# Tuning a minibinder against 3-hydroxyacyl-ACP dehydratase

The starting design is a 63-residue minibinder that lays one of its strands alongside a strand of its target, 3-hydroxyacyl-ACP dehydratase. Every structure here is computed, so each effect on binding is a prediction, not a measurement.

Target: MLLENNFYTIESFANEEGIAKATIAINASHKIFEGHFPGAPVVPGVCMMQIIKEFLEKALAGETRLSKADHLKFLAIINPAENNIANIEVKYKINESDIDVTAAITNSTATNFKMKAQFILL

Starting design: DKDKYVATFYLFYGNELYKLKIDKDGNVTMTKKSDDTPVKADNVKGKVKTDKDGDIYYQLEFN

Modelled complex:
Amino acid sequence: MLLENNFYTIESFANEEGIAKATIAINASHKIFEGHFPGAPVVPGVCMMQIIKEFLEKALAGETRLSKADHLKFLAIINPAENNIANIEVKYKINESDIDVTAAITNSTATNFKMKAQFILL
Amino acid sequence: DKDKYVATFYLFYGNELYKLKIDKDGNVTMTKKSDDTPVKADNVKGKVKTDKDGDIYYQLEFN
Repeated sequence: MLLENNFYTIESFANEEGIAKATIAINASHKIFEGHFPGAPVVPGVCMMQIIKEFLEKALAGETRLSKADHLKFLAIINPAENNIANIEVKYKINESDIDVTAAITNSTATNFKMKAQFILL
Repeated sequence: DKDKYVATFYLFYGNELYKLKIDKDGNVTMTKKSDDTPVKADNVKGKVKTDKDGDIYYQLEFN
């Protein structure tokens, strides 16, 4: 995993009946925040997308590739210096090699990111 | 051209970081962030849309 145990650590993980749920702690001291942004860390949107992919792959025990995104919504910033705890929900449905995904990242104050997408199981 | 793009994304794809630029016609330009090399993206389309509530959302397709 590219970000796991580097950008974030897992506090809890459960995967049942096509729904993967996790609580993560974001590493507010990560080098990425030195440039994004000095004095005011903001989790990049690219990291939010990658976190979803990593939990999908953990749930499937397999590698995937994004084939399309019907909706990518960046609804609220995450400042991990203010609140580094986030909740991840990945709902997935497998049809052959195609995986339909509906996912969200939330914290105590907001829904930060929502995704509706299709991945391919490699 | 920068003035023709309606959105810029960063995306991890195949464990590489890419910069994606979407133009008004839905064409995507991709470059590797690591060395600024362009990547063929003729099979990639993107759109920027607004939902009923006024929230901006993005669509991507890799054919």

On the binder's sixth strand, Tyr58, Leu60 and Phe62 form backbone hydrogen bonds with target Leu72, Ala69 and Ser67, respectively. The binder's first strand rests against target helix residues Val46, Met49 and Gln50, while binder Asp51 forms a salt bridge with target Lys73.

Each step mutates the incumbent, the best design so far. Residues belong to the binder unless identified as the target's.

## Step 1

If we mutate asparagine 15 to aspartate and lysine 19 to glutamate, does predicted binding go down?

Result: No, it goes up, and both mutations are kept. Neither position, in a loop and the second strand respectively, touches the target steadily before or after. The added negative charge may help, but direct contacts do not explain the gain.

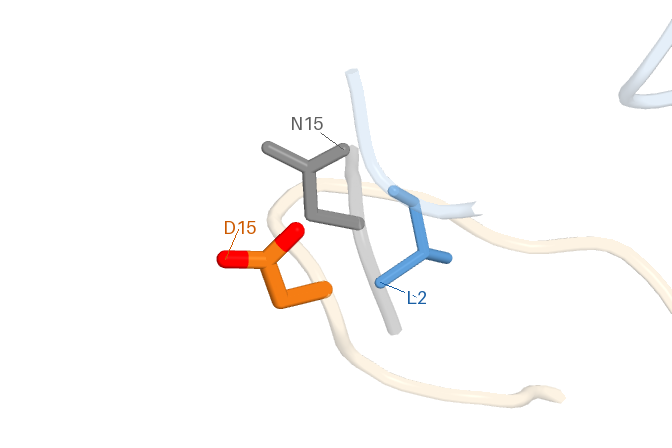
Asparagine 15 to aspartate with target Leu2, showing the old side chain in gray, the new in orange and the target in blue. Here and below, any dashes link polar atoms that lie close in one sampled model; the discussion ignores those that don't recur across predictions.

## Step 2

True or false: mutating phenylalanine 9 to isoleucine is predicted to loosen binding.

Result: False; modelled binding tightens, and this variant becomes the incumbent. On the first strand, the ring lies against target Leu72 and Phe74, whereas isoleucine only grazes target Met49. A smaller hydrophobic side chain may let its neighbors settle better.

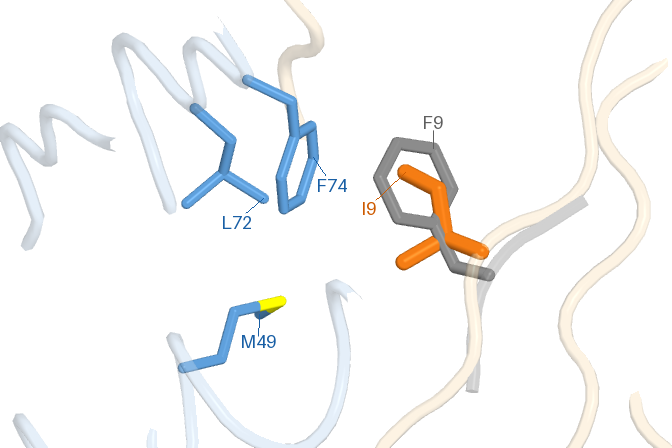
Phenylalanine 9 to isoleucine, with target Met49, Leu72 and Phe74.

## Step 3

Does mutating glutamine 59 to methionine and glutamate 61 to aspartate compromise recognition of the target?

Result: No, predicted recognition is about the same, and the incumbent stays. Methionine loses glutamine's hydrogen bond to the backbone of target Asp70, while aspartate still meets target Lys68. A new contact between Asp15 and target Leu2 may offset the loss.

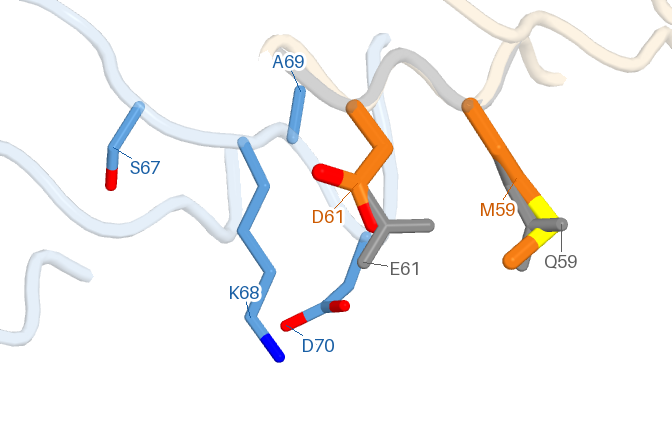
Glutamine 59 to methionine and glutamate 61 to aspartate, with target Lys68 and Asp70.

## Step 4

In which direction does mutating tyrosine 58 to asparagine and leucine 60 to tyrosine push binding?

Result: Steeply downward in the prediction, so neither is kept. The original residues pair with the target strand, and Tyr58 covers target Leu72 and Phe74. The variant cannot be placed reliably, so disrupted hydrophobic packing is only an inference.

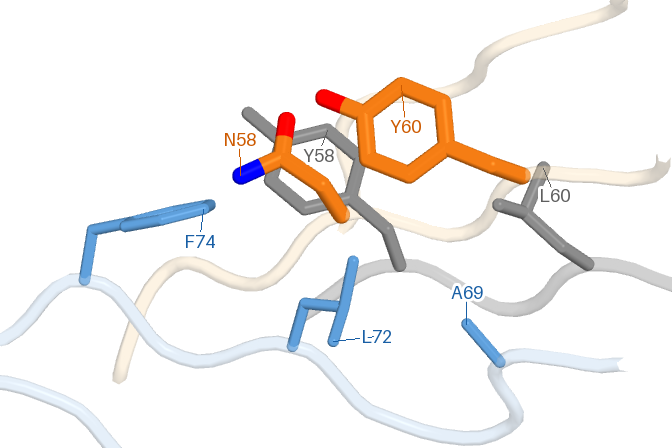
Tyrosine 58 to asparagine and leucine 60 to tyrosine, with target Ala69, Leu72 and Phe74.

## Step 5

If we mutate aspartate 55 to alanine and tyrosine 57 to tryptophan, does binding fall?

Result: Yes, predicted binding drops sharply, and the incumbent stands. On the sixth strand, alanine keeps little of aspartate's contact with target Leu75. Tryptophan, like tyrosine, meets target His71 and Lys73, but Asp51 loses its salt bridge to that lysine. Either mutation could be responsible.

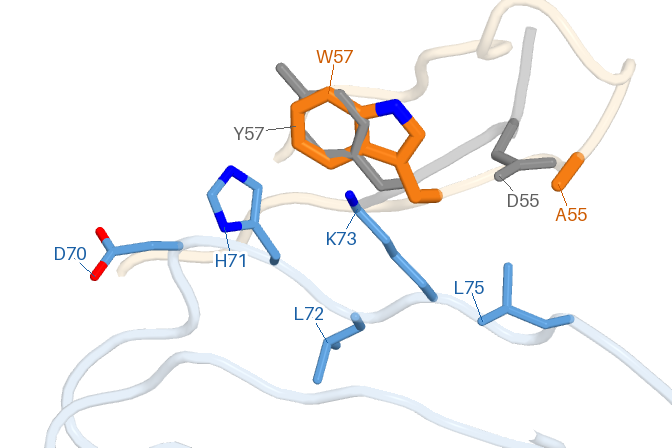
Aspartate 55 to alanine and tyrosine 57 to tryptophan, with target His71, Lys73 and Leu75.

## Step 6

True or false: mutating tyrosine 13 to glutamate and valine 44 to isoleucine weakens modelled binding.

Result: False; it strengthens, and both mutations carry forward. Tyr13, on the first strand, leans on target Arg65. Glutamate only brushes that arginine, but opposite charges can attract without close packing. Position 44, on the fifth strand, has no lasting target contact either way, though its contribution cannot be excluded.

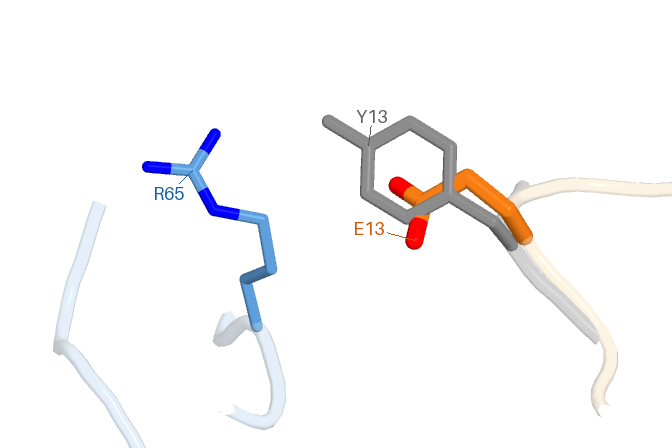
Tyrosine 13 to glutamate, with target Arg65.

## Step 7

Does mutating leucine 11 to phenylalanine and leucine 60 to valine compromise recognition?

Result: Yes, predicted recognition suffers badly, and both are discarded. Leu11 sits against target Met49, whereas phenylalanine merely skims target Val46 and Met49, and Leu17 loses contact with that valine. Val60 preserves the backbone bond to target Ala69. The ring may fit the helix poorly, but neither mutation is tested alone.

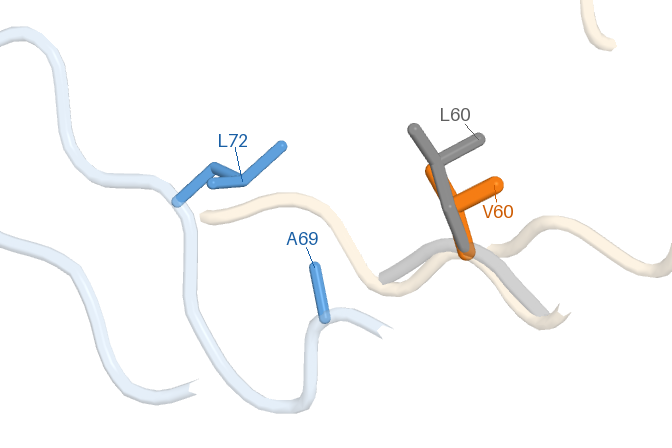
Leucine 60 to valine, with target Ala69 and Leu72.

## Step 8

Which way does mutating lysine 40 to proline and isoleucine 56 to glutamine push binding?

Result: Nowhere much; predicted binding stays put, as does the incumbent. Loop position 40 has no steady target contact, and either side chain at 56 only grazes target Leu72 and Lys73, probably leaving little to lose.

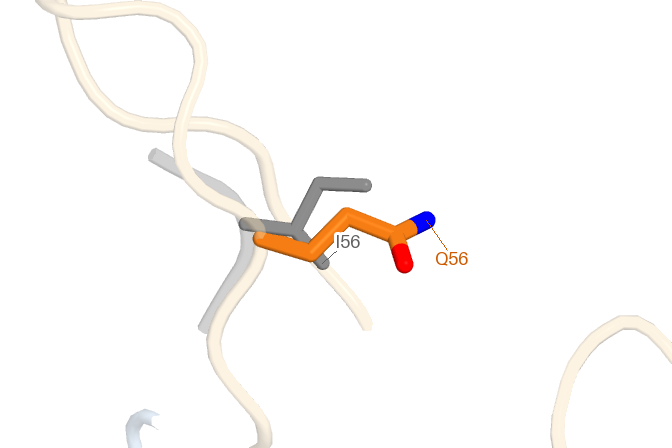
Isoleucine 56 to glutamine, with no target residue close enough to draw.

## Step 9

If we mutate glutamate 13 to histidine, does binding go down?

Result: Yes, computed binding falls a long way, so glutamate stays. Both side chains touch target Arg65 only lightly, so packing does not explain the drop. This single mutation suggests that negative charge matters near the arginine, since histidine is mostly neutral.

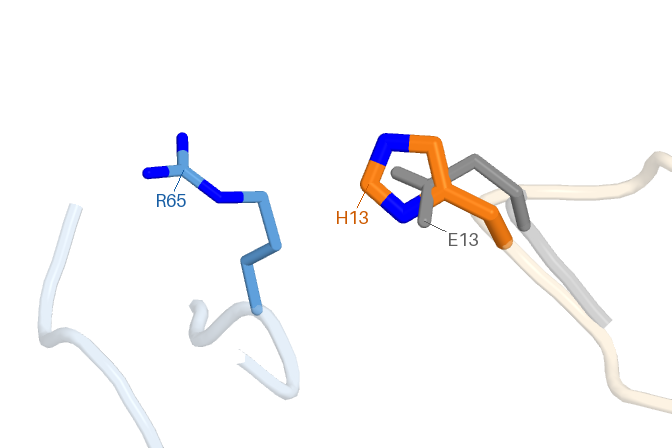
Glutamate 13 to histidine, with target Arg65.

## Step 10

True or false: mutating threonine 31 to isoleucine and isoleucine 56 to glutamine gives weaker binding than the incumbent's.

Result: False; predicted binding is roughly equal, and neither is adopted. Position 31, on the third strand, makes no persistent target contact. Gln56 again skims target Leu72 and Lys73 as isoleucine does, suggesting a tolerant site.

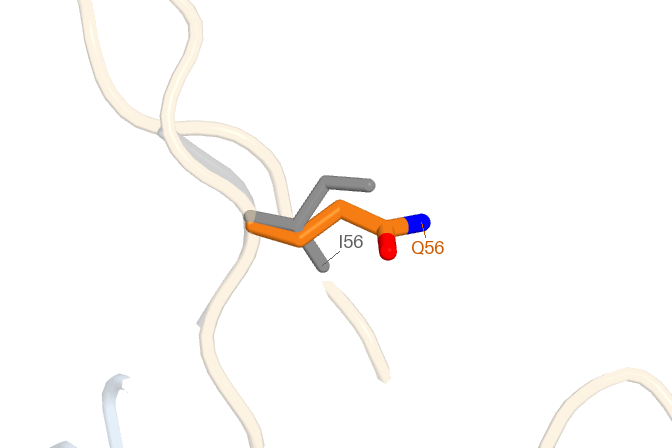
Isoleucine 56 to glutamine, with no target residue near enough to show.

## Step 11

Does mutating tyrosine 58 to lysine and phenylalanine 62 to histidine compromise recognition?

Result: Yes, severely in the prediction, and the incumbent remains. Besides pairing backbones, Tyr58 rests on target Leu72 and Phe74, and Phe62 on target Leu66 and Ser67. Charged or polar replacements plausibly suit these largely hydrophobic patches poorly, although no dependable bound arrangement emerges to confirm this.

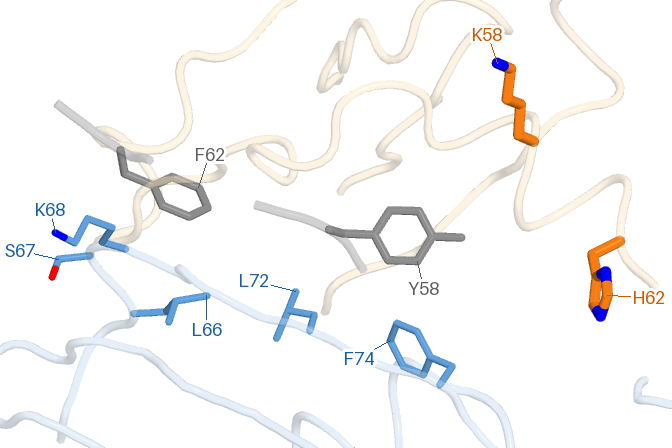
Tyrosine 58 to lysine and phenylalanine 62 to histidine, overlaid on the earlier design's pose, with target Leu66, Ser67, Leu72 and Phe74.

## Step 12

In which direction does mutating isoleucine 9 to valine and leucine 60 to phenylalanine push binding?

Result: Far downward, as modelled, so both are dropped. Valine still brushes target Met49 but no longer target Leu72. Phe60 keeps the backbone bond and adds packing against target Ala69 and Leu72, yet Leu11 loses its hold on target Met49. The larger ring may gain local contact at the helix's expense, though valine could also contribute.

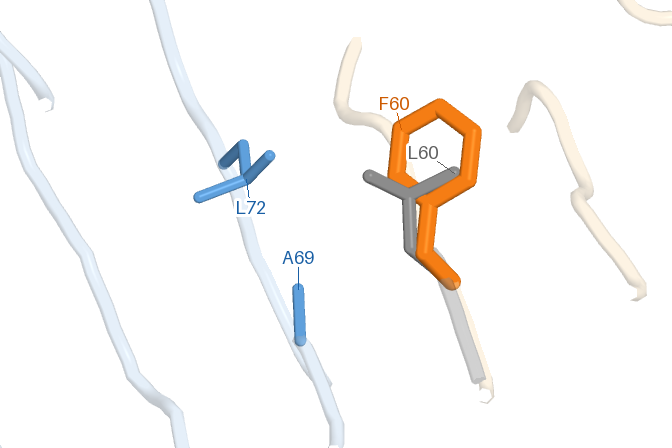
Leucine 60 to phenylalanine, with target Ala69 and Leu72.

## Step 13

If we mutate glutamine 59 to tyrosine and glutamate 61 to tryptophan, does binding decline?

Result: Yes, predicted binding declines greatly, and neither is retained. The rings still meet target Asp70 and Lys68, but glutamine's hydrogen bond and glutamate's charge disappear. Step 3 tolerates losing that bond, so bulk or lost attraction to the lysine seems the likelier cause.

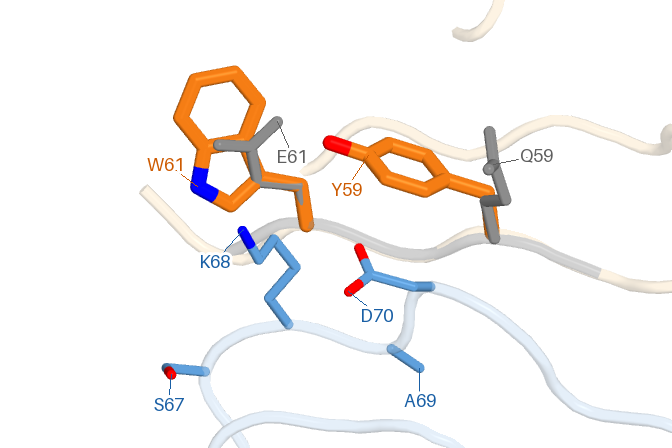
Glutamine 59 to tyrosine and glutamate 61 to tryptophan, with target Lys68 and Asp70.

## Step 14

True or false: the tyrosine 57 to phenylalanine variant binds less tightly than the incumbent.

Result: False; expected binding is about equal, and tyrosine stays. Either ring lies against target His71 and Lys73, so the hydroxyl appears dispensable here.

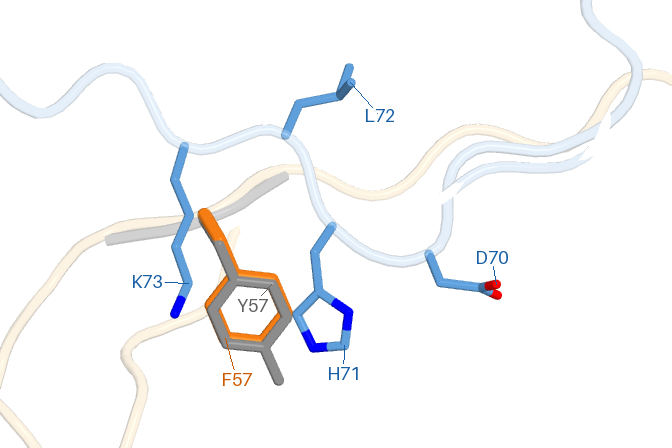
Tyrosine 57 to phenylalanine, with target His71 and Lys73.

## Step 15

Does mutating aspartate 42 to threonine and tyrosine 58 to phenylalanine compromise recognition?

Result: Yes, predicted recognition is much poorer, and the incumbent holds. Phe58 retains the backbone bond and the packing against target Leu72 and Phe74, while loop position 42 has no steady target contact. The contacts leave this unexplained; the missing hydroxyl or the lost negative charge could matter.

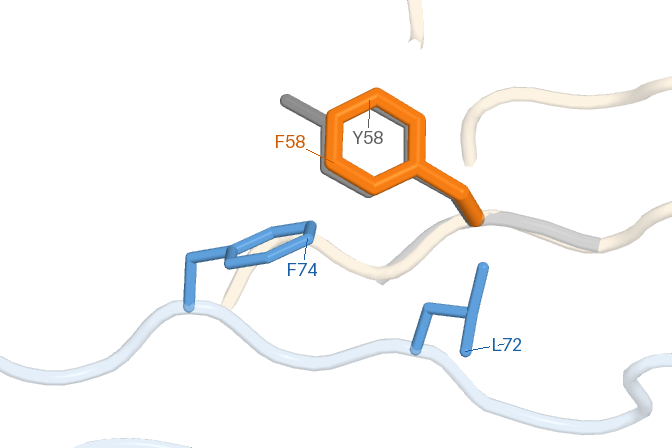
Tyrosine 58 to phenylalanine, with target Leu72 and Phe74.

## Step 16

Which way does mutating glutamate 13 to glutamine and tyrosine 58 to leucine push binding?

Result: Sharply downward in the prediction, so neither is kept. Glutamine contacts target Arg65 more fully but lacks charge. Leucine still bonds to and touches target Leu72 but misses target Phe74. Ile9 settles against target Met49 and Phe74, while Leu11 and Leu17 lose their helix contacts. Lost charge and rearranged packing may both contribute.

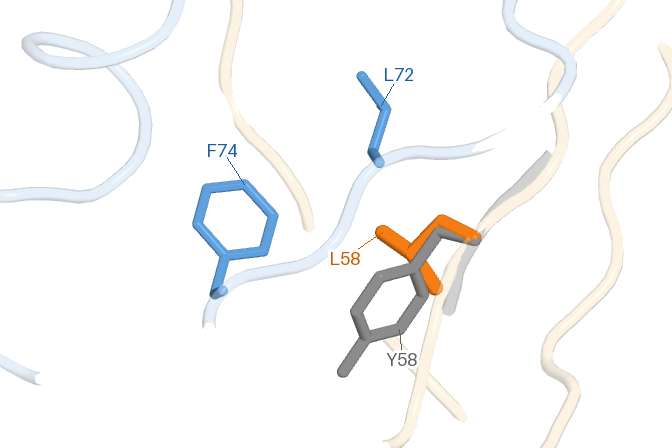
Tyrosine 58 to leucine, with target Leu72 and Phe74.

## The final design and what the target wants

The best design is the incumbent from step 6: DKDKYVATIYLFEGDELYELKIDKDGNVTMTKKSDDTPVKADNIKGKVKTDKDGDIYYQLEFN

It carries phenylalanine 9 to isoleucine, tyrosine 13 to glutamate, asparagine 15 to aspartate, lysine 19 to glutamate and valine 44 to isoleucine. Its predicted binding is far better than the starting design's, and its interface is modelled with confidence.

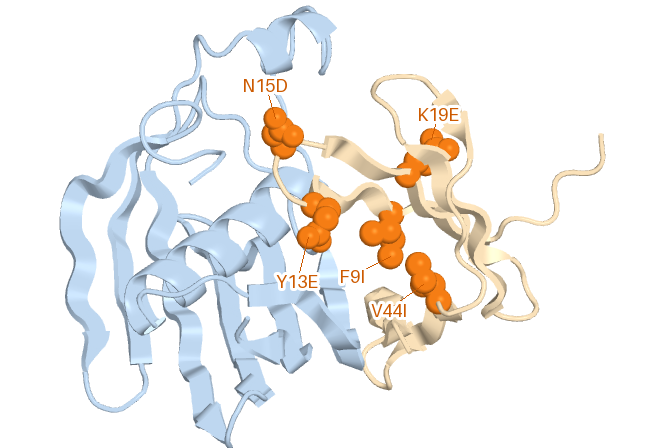
The final complex, with the target pale blue, the binder pale orange and side chains that differ from the start as orange spheres.

The predictions favor a strand paired to the target through Tyr58, Leu60 and Phe62, with Tyr10, Leu11, Phe12 and Leu17 covering the target helix. They prefer isoleucine over phenylalanine at 9 and accept tyrosine or phenylalanine at 57. The favored design also sets acidic side chains near target bases: Glu13 by Arg65, Asp51 by Lys73 and Glu61 by Lys68. Position 56 appears forgiving.

The clearest warning is against replacing Glu13 with histidine. With less certainty, because the mutations come in pairs, the predictions also discourage replacing Tyr58, making position 62 polar, or introducing bulkier rings at 11, 57, 59, 60 or 61.